Scientist: A phenylalanine near the target's C-terminus is surrounded by both chains of this antibody Fv. The target is a DUF3006 domain-containing protein from Clostridiaceae: MKGVVDRIEGNMVVVVLDDEQVVEINIDDFEDKVKEGDVVFKRCLKWAVDYKETEKRKETVEKYLDLFEE

The starting design is: VH: QVQLVQSGAEVKKPGSSVKVSCKASGGNSDLYSDSWVRQAPGQGLEWMGGIIPIDGTTNYAQKFQGRVTITADESTSTAYMELSSLRSEDTAVYYCARGPGLFWVEQFWGQGTLVTVSS VL: DIVMTQSPDSLAVSLGERATINCKSSQSLYNYFAELHSLAWYQQKPGQPPKLLIYWASKRASGVPDRFSGSGSGTDFTLTISSLQAEDVAVYYCQQFRLTPATFGQGTKVEIK

Here is the predicted structure of the unmutated complex.
Amino acid sequence: MKGVVDRIEGNMVVVVLDDEQVVEINIDDFEDKVKEGDVVFKRCLKWAVDYKETEKRKETVEKYLDLFEE
Amino acid sequence: QVQLVQSGAEVKKPGSSVKVSCKASGGNSDLYSDSWVRQAPGQGLEWMGGIIPIDGTTNYAQKFQGRVTITADESTSTAYMELSSLRSEDTAVYYCARGPGLFWVEQFWGQGTLVTVSS
Amino acid sequence: DIVMTQSPDSLAVSLGERATINCKSSQSLYNYFAELHSLAWYQQKPGQPPKLLIYWASKRASGVPDRFSGSGSGTDFTLTISSLQAEDVAVYYCQQFRLTPATFGQGTKVEIK
Repeated sequence: MKGVVDRIEGNMVVVVLDDEQVVEINIDDFEDKVKEGDVVFKRCLKWAVDYKETEKRKETVEKYLDLFEE
Repeated sequence: QVQLVQSGAEVKKPGSSVKVSCKASGGNSDLYSDSWVRQAPGQGLEWMGGIIPIDGTTNYAQKFQGRVTITADESTSTAYMELSSLRSEDTAVYYCARGPGLFWVEQFWGQGTLVTVSS
Repeated sequence: DIVMTQSPDSLAVSLGERATINCKSSQSLYNYFAELHSLAWYQQKPGQPPKLLIYWASKRASGVPDRFSGSGSGTDFTLTISSLQAEDVAVYYCQQFRLTPATFGQGTKVEIK
């Protein structure tokens, strides 16, 4: 179960999952410091940041941005 | 330049299904998505869903989940949209559209297919 | 679903004058991977399919005249036609592509005054 942090409102971390379901996770349930735009996943009973996947997705998006130019 | 050509207009009875085809030609990339957008007479645009052929992923608007099936045949460069359990409010022009994969923004559009649902 | 609201619903502008269309989304359209806003503008003339004008809020699509420009960020976006021409009479739609389902504004009809 993996998704992207959409926003953080106080202690509530709003995550848009890869199937586009929206979940709200208490910030205390994260193993790592989390920020908007991070790829996060559920590990056992807690959530963690996937830094490598976050960077990989940025690189993938850059490829598709070039397609708009023809 | 990509061109999208759709199948012709259809008249259908309530409760039946319709399958609209969209044949693509031209283009300079295989990293695209195909979407279906409809427009009821005198109304705005409504995204129904799409397909990302490189990984086979389909996405459907919740409103149409269970009634719409979007497929693609890469050997013929043709996408299909099938809408079942038709009702009178499904009367609309159905557009196929294409844009860069990963994003549901539509760079190229077909000519539209009028589907009329009437008794 | 992200709600897209356009204003005004219709607009009459003299030839050669500026037309301004506003679009507001119910939540931010910022894409953290693209570092751009997932907002597009389309033009639709009677009996024709929509035509992409602007994508990523401000980027002009190929073949679109320079008089069309897009601006804005977050939840507030604007399409500007700097000098309205007769061929610009159409309905204009904003569209978000941040989340599925992609959603469109209700449209703005632009006419010659």

What holds them together?

Colleague: Every structure and verdict here comes from prediction, not from measured affinity. H: and L: mark the binder's heavy and light chains, numbered sequentially, and target residues have no prefix. That phenylalanine, F68, lies on a greasy helical surface with V61, Y64, L65 and L67, much of it covered by CDR-H3. CDR-L1 reaches from the helix to the strand residues V4, G37 and V39. Each trial is compared with the baseline, the best design so far.

Scientist: Say we engineer L to A at position H:102, F to R at H:103 and F to Y at L:33. In CDR-H3, H:L102 touches T60, V61 and Y64, and H:F103 touches V61, Y64 and F68. In CDR-L1, L:F33 meets V4, V39, R57, K58 and V61. Gain, loss, or no real change?

Colleague: A large predicted loss, with no reliable binding pose. Removing hydrophobic bulk and adding charge probably suit this surface poorly, but no single replacement can be blamed.

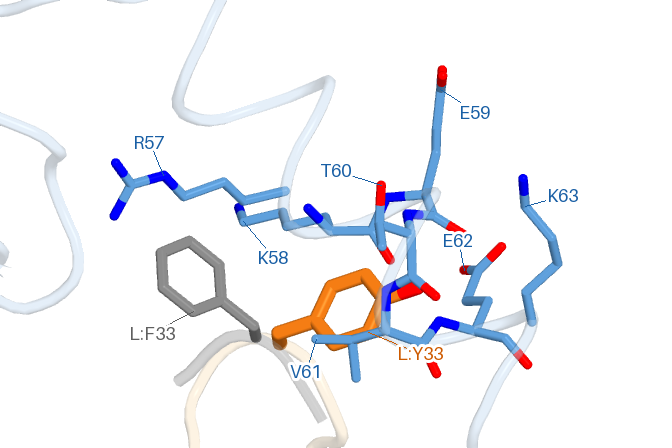
F to Y at L:33, overlaid on the earlier pose near R57, K58 and V61, with the old side chain gray, the new orange and target residues blue. The close-ups each come from a single predicted structure, whose polar contacts are dashed; some don't hold up in repeat predictions, and the text doesn't count them.

Scientist: How does F to V at position H:103 rank on its own, replacing the ring against V61, Y64 and F68?

Colleague: Far below the baseline in predicted binding. The complex becomes uncertain. Valine is hydrophobic too, but probably too short to span those residues.

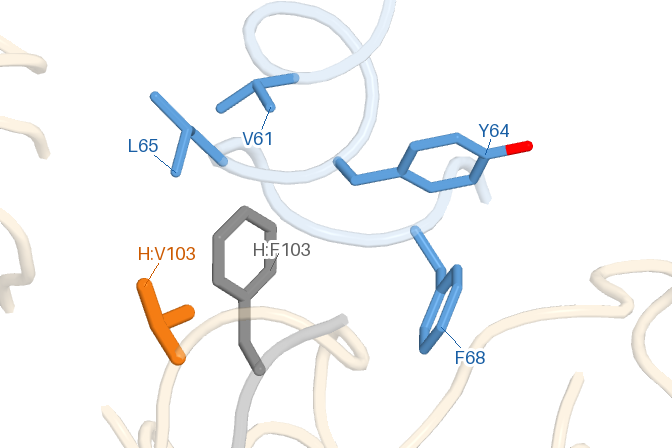
F to V at H:103, with V61, Y64, L65 and F68.

Scientist: What verdict would you give Y to P at position L:55, a framework residue resting against F68?

Colleague: Favourable; predicted binding goes up, and this becomes the baseline. Proline still touches F68, while H:Q107 gains a hydrogen bond to the L67 backbone and L:L36 meets L65. Replacing tyrosine may let the end of the helix settle differently.

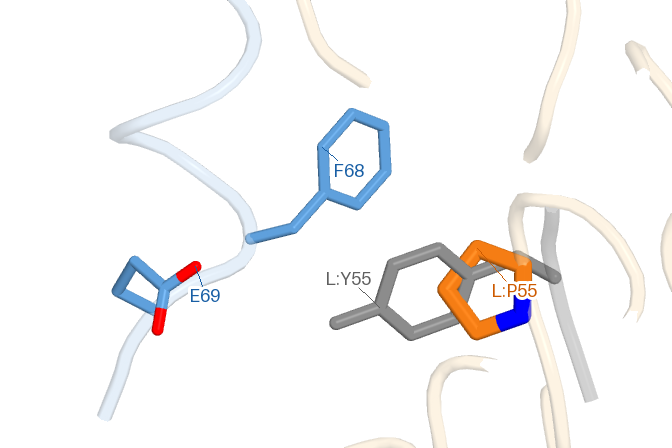
Y to P at L:55, beside F68 and E69.

Scientist: Say we put in Q to G at position H:107, the CDR-H3 residue bonded to the L67 backbone. Gain, loss, or little change?

Colleague: A large computed loss, without a dependable pose. Glycine has no side chain to make that bond, and it may also loosen the loop.

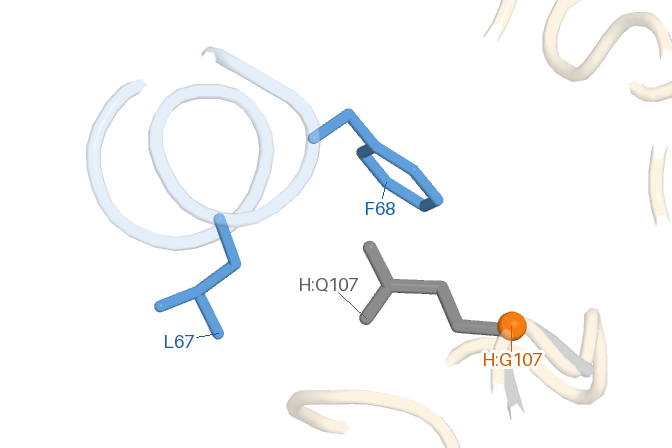
Q to G at H:107, overlaid on the earlier pose beside L67 and F68.

Scientist: In CDR-H3, H:P100 lies against Y64, L67 and F68. Where does P to Q at that position rank?

Colleague: Far below the baseline, by prediction, and its placement is unresolved. Proline likely supplies both a compact nonpolar surface and a fixed bend, which flexible, polar glutamine lacks.

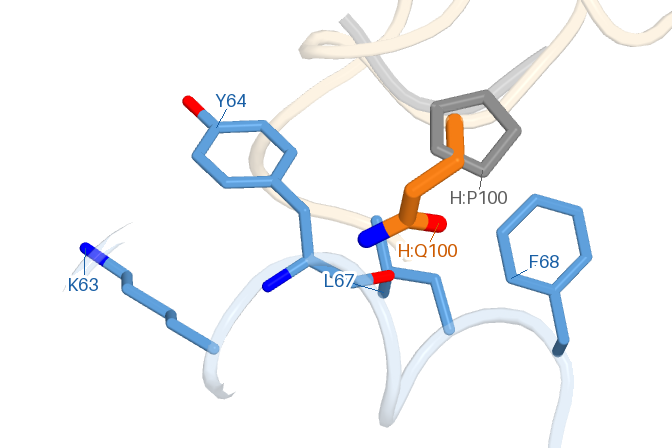
P to Q at H:100, overlaid on the earlier pose near Y64, L67 and F68.

Scientist: What is your verdict on Y to H at position L:32? This CDR-L1 tyrosine hydrogen-bonds to E36 and the D6 backbone, and touches E36 and G37.

Colleague: Favourable; modelled binding rises, and histidine is carried forward. It keeps the D6 backbone bond and lies against D6, E36 and G37, though the E36 hydrogen bond goes. The smaller polar ring may fit more snugly beside the strand.

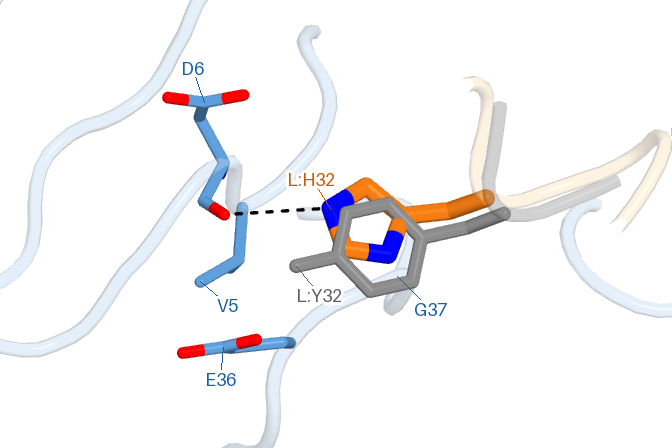
Y to H at L:32, with D6, E36 and G37.

Scientist: Suppose we make F to L at position L:33, whose ring now touches V4, V39, T54, R57, K58 and V61. Gain, loss, or neither?

Colleague: No real change is predicted, so the baseline keeps phenylalanine. Leucine holds V4, R57 and K58 but gives up the rest, and L:A34 leaves L65. The retained contacts may be the ones that matter most here.

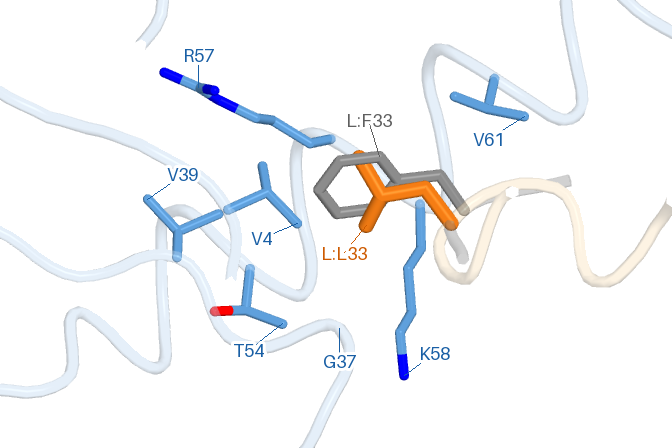
F to L at L:33, among V4, V39, R57, K58 and V61.

Scientist: How would you rank G to M at position H:101, where CDR-H3 only grazes Y64?

Colleague: Far below the baseline in expected binding, with no trustworthy pose. There may be no room for a side chain, or the loop may need a backbone shape that favours glycine.

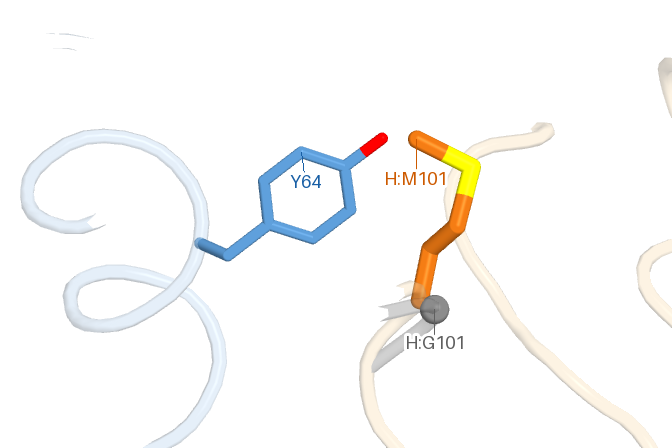
G to M at H:101, overlaid on the earlier pose beside Y64.

Scientist: And the verdict on L to F at position H:102, which sits on T60, V61 and Y64?

Colleague: Unfavourable; predicted binding goes down. The ring reaches T60 and Y64 but misses V61. Its neighbour H:F103 gains Y64 and loses F68, and L:F33 loses T54. The extra bulk seems to shift the loop along the helix.

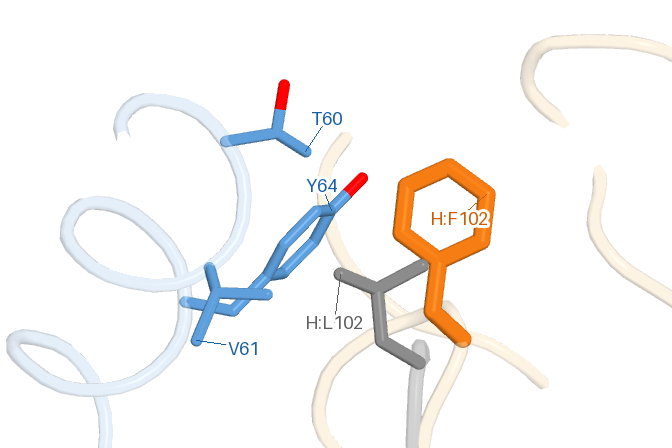
L to F at H:102, with T60, V61 and Y64.

Scientist: Say we engineer P to V at position H:100, currently against L67 and F68. Gain, loss, or no real change?

Colleague: A large predicted loss, and no convincing complex. Since nonpolar valine fares like glutamine, proline's ring and backbone constraint probably matter beyond simple greasiness.

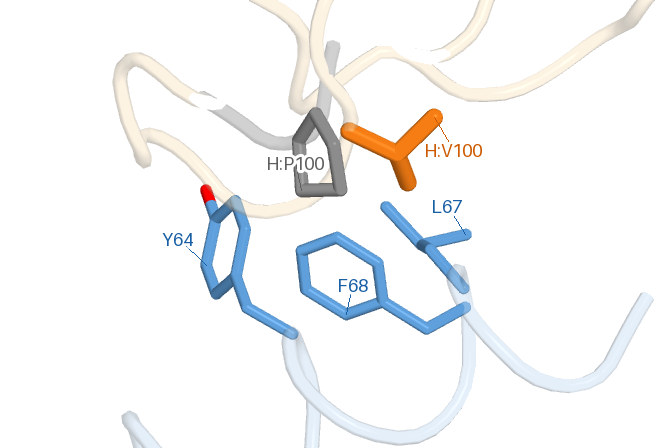
P to V at H:100, overlaid on the earlier pose near Y64, L67 and F68.

Scientist: Where does G to V at position H:101 rank, given the glycine's glancing contact with Y64?

Colleague: Far below the baseline, as computed, with the pose in doubt. A short branched side chain is as unwelcome as a long flexible one, which suggests a tight space or a turn that needs glycine.

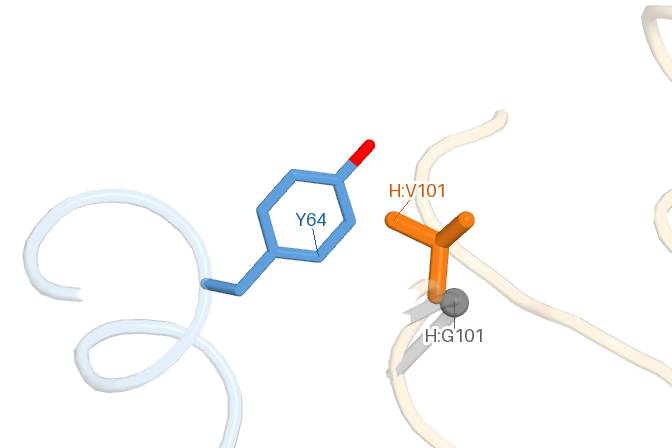
G to V at H:101, overlaid on the earlier pose next to Y64.

Scientist: What verdict goes to L to S at position H:31, L to V at H:102 and F to Y at L:33 together? H:L31, in CDR-H1, touches Y64 and L67. H:L102 covers T60, V61 and Y64, and L:F33 bridges V4 and V39 to the helix.

Colleague: Strongly unfavourable; predicted binding falls, and no pose is secure. Both leucine replacements trim nonpolar surface facing the helix, and tyrosine may bury a hydroxyl. Any of these could contribute.

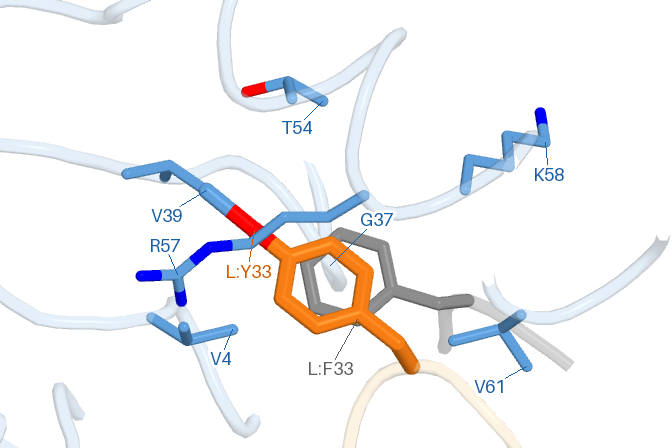
F to Y at L:33, among V4, V39, R57, K58 and V61.

Scientist: Suppose we introduce H to K at position L:32, where histidine bonds to the D6 backbone and touches D6, E36 and G37. Gain, loss, or neither?

Colleague: A large modelled loss, leaving no reliable contacts to inspect. Lysine looks attractive beside acidic D6 and E36, but tyrosine and histidine both offer a flat ring that can hydrogen-bond. That shape may count for more than charge.

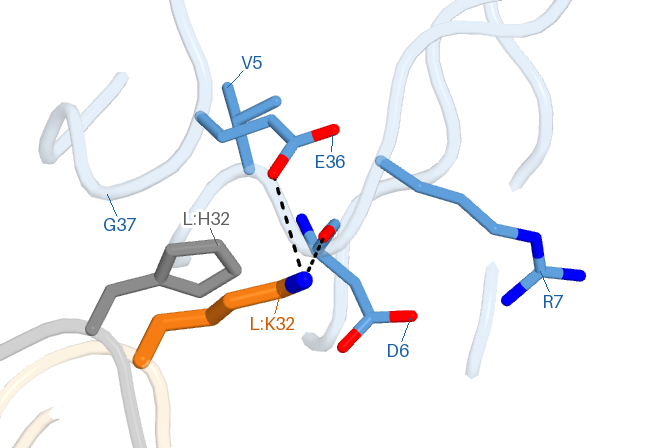
H to K at L:32, with D6, R7, E36 and G37.

Scientist: How should we rank F to L at position L:33, P to F at L:55 and W to A at L:56 combined? L:F33 spans V4, V39 and the helix, L:P55 touches F68, and L:W56, in CDR-L2, covers L65 and F68.

Colleague: Above the baseline in predicted binding, so all three are kept. L:L33 meets V4, G37, R57 and K58, L:F55 touches F68, and L:A56 makes no lasting contact. H:Y32 gains L67, while H:P100 and H:F103 gain Y64. Meanwhile H:F103 loses V61, L:H32 loses G37 and L:A34 loses L65. Removing tryptophan may make room for a ring at L:55 and seat the helix closer to the heavy chain. The leucine alone is neutral in its earlier trial, but the other replacements are never isolated.

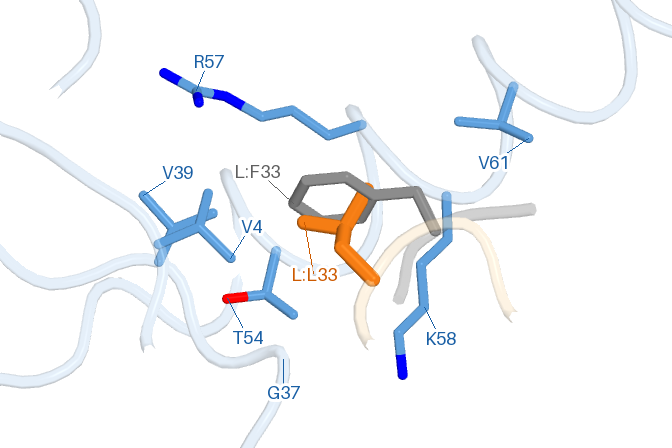
F to L at L:33, with V4, G37, R57 and K58.

Scientist: What is the verdict on S to N at position H:33, F to Y at L:55 and A to W at L:56? L:F55 touches F68, while H:S33, in CDR-H1, and L:A56 have no consistent partner.

Colleague: Strongly unfavourable; expected binding drops. H:N33 finds no steady partner either. L:Y55 meets D66 and L67 instead of F68, and L:W56 touches L65 and bonds to its backbone. H:F103 regains V61, but H:L31 and H:Y32 lose L67, and H:P100 loses Y64. The restored bulky pair may draw the helix end away from the heavy chain, though asparagine could share the blame.

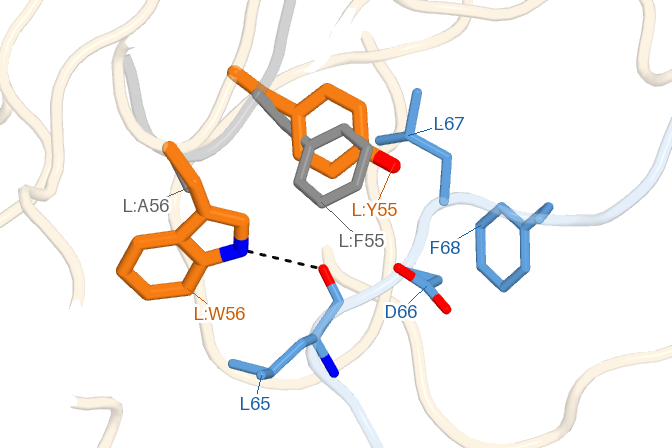
F to Y at L:55 and A to W at L:56, with L65, D66, L67 and F68.

Scientist: Which design comes out best overall?

Colleague: The one carrying Y to H at L:32, F to L at L:33, Y to F at L:55 and W to A at L:56, with the heavy chain unchanged. Its interface is confidently modelled, and its predicted binding is far better than the start's: VH: QVQLVQSGAEVKKPGSSVKVSCKASGGNSDLYSDSWVRQAPGQGLEWMGGIIPIDGTTNYAQKFQGRVTITADESTSTAYMELSSLRSEDTAVYYCARGPGLFWVEQFWGQGTLVTVSS VL: DIVMTQSPDSLAVSLGERATINCKSSQSLYNHLAELHSLAWYQQKPGQPPKLLIFAASKRASGVPDRFSGSGSGTDFTLTISSLQAEDVAVYYCQQFRLTPATFGQGTKVEIK

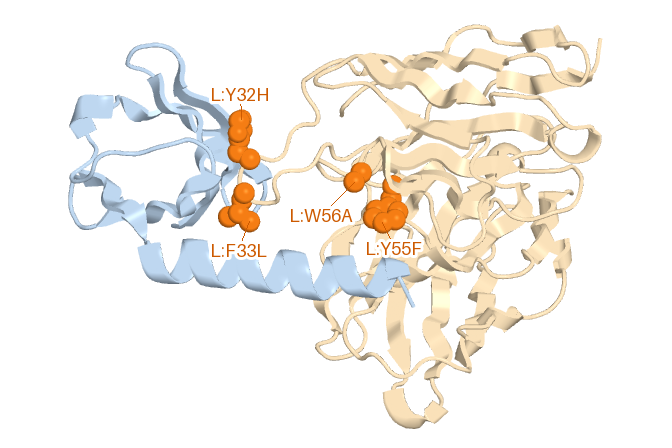
The final complex, with the target pale blue, the binder pale orange and side chains that differ from the start as orange spheres.

Scientist: So what does this target want from a binder?

Colleague: The predictions favour closely fitted nonpolar cover for the helix from T60 to F68. That means proline at H:100, glycine at H:101, leucine at H:102 and an aromatic ring at H:103, with H:Q107 bonding to the backbone at the helix end. On the light chain, they favour a compact polar ring at L:32 near E36, and accept leucine or phenylalanine at L:33 against V4, R57 and K58. Beside F68, they prefer phenylalanine at L:55 with a small residue at L:56, judged only in combination. They argue against lysine at L:32, tyrosine paired with tryptophan at L:55 and L:56, and resizing the central residues of CDR-H3, even with other hydrophobic side chains.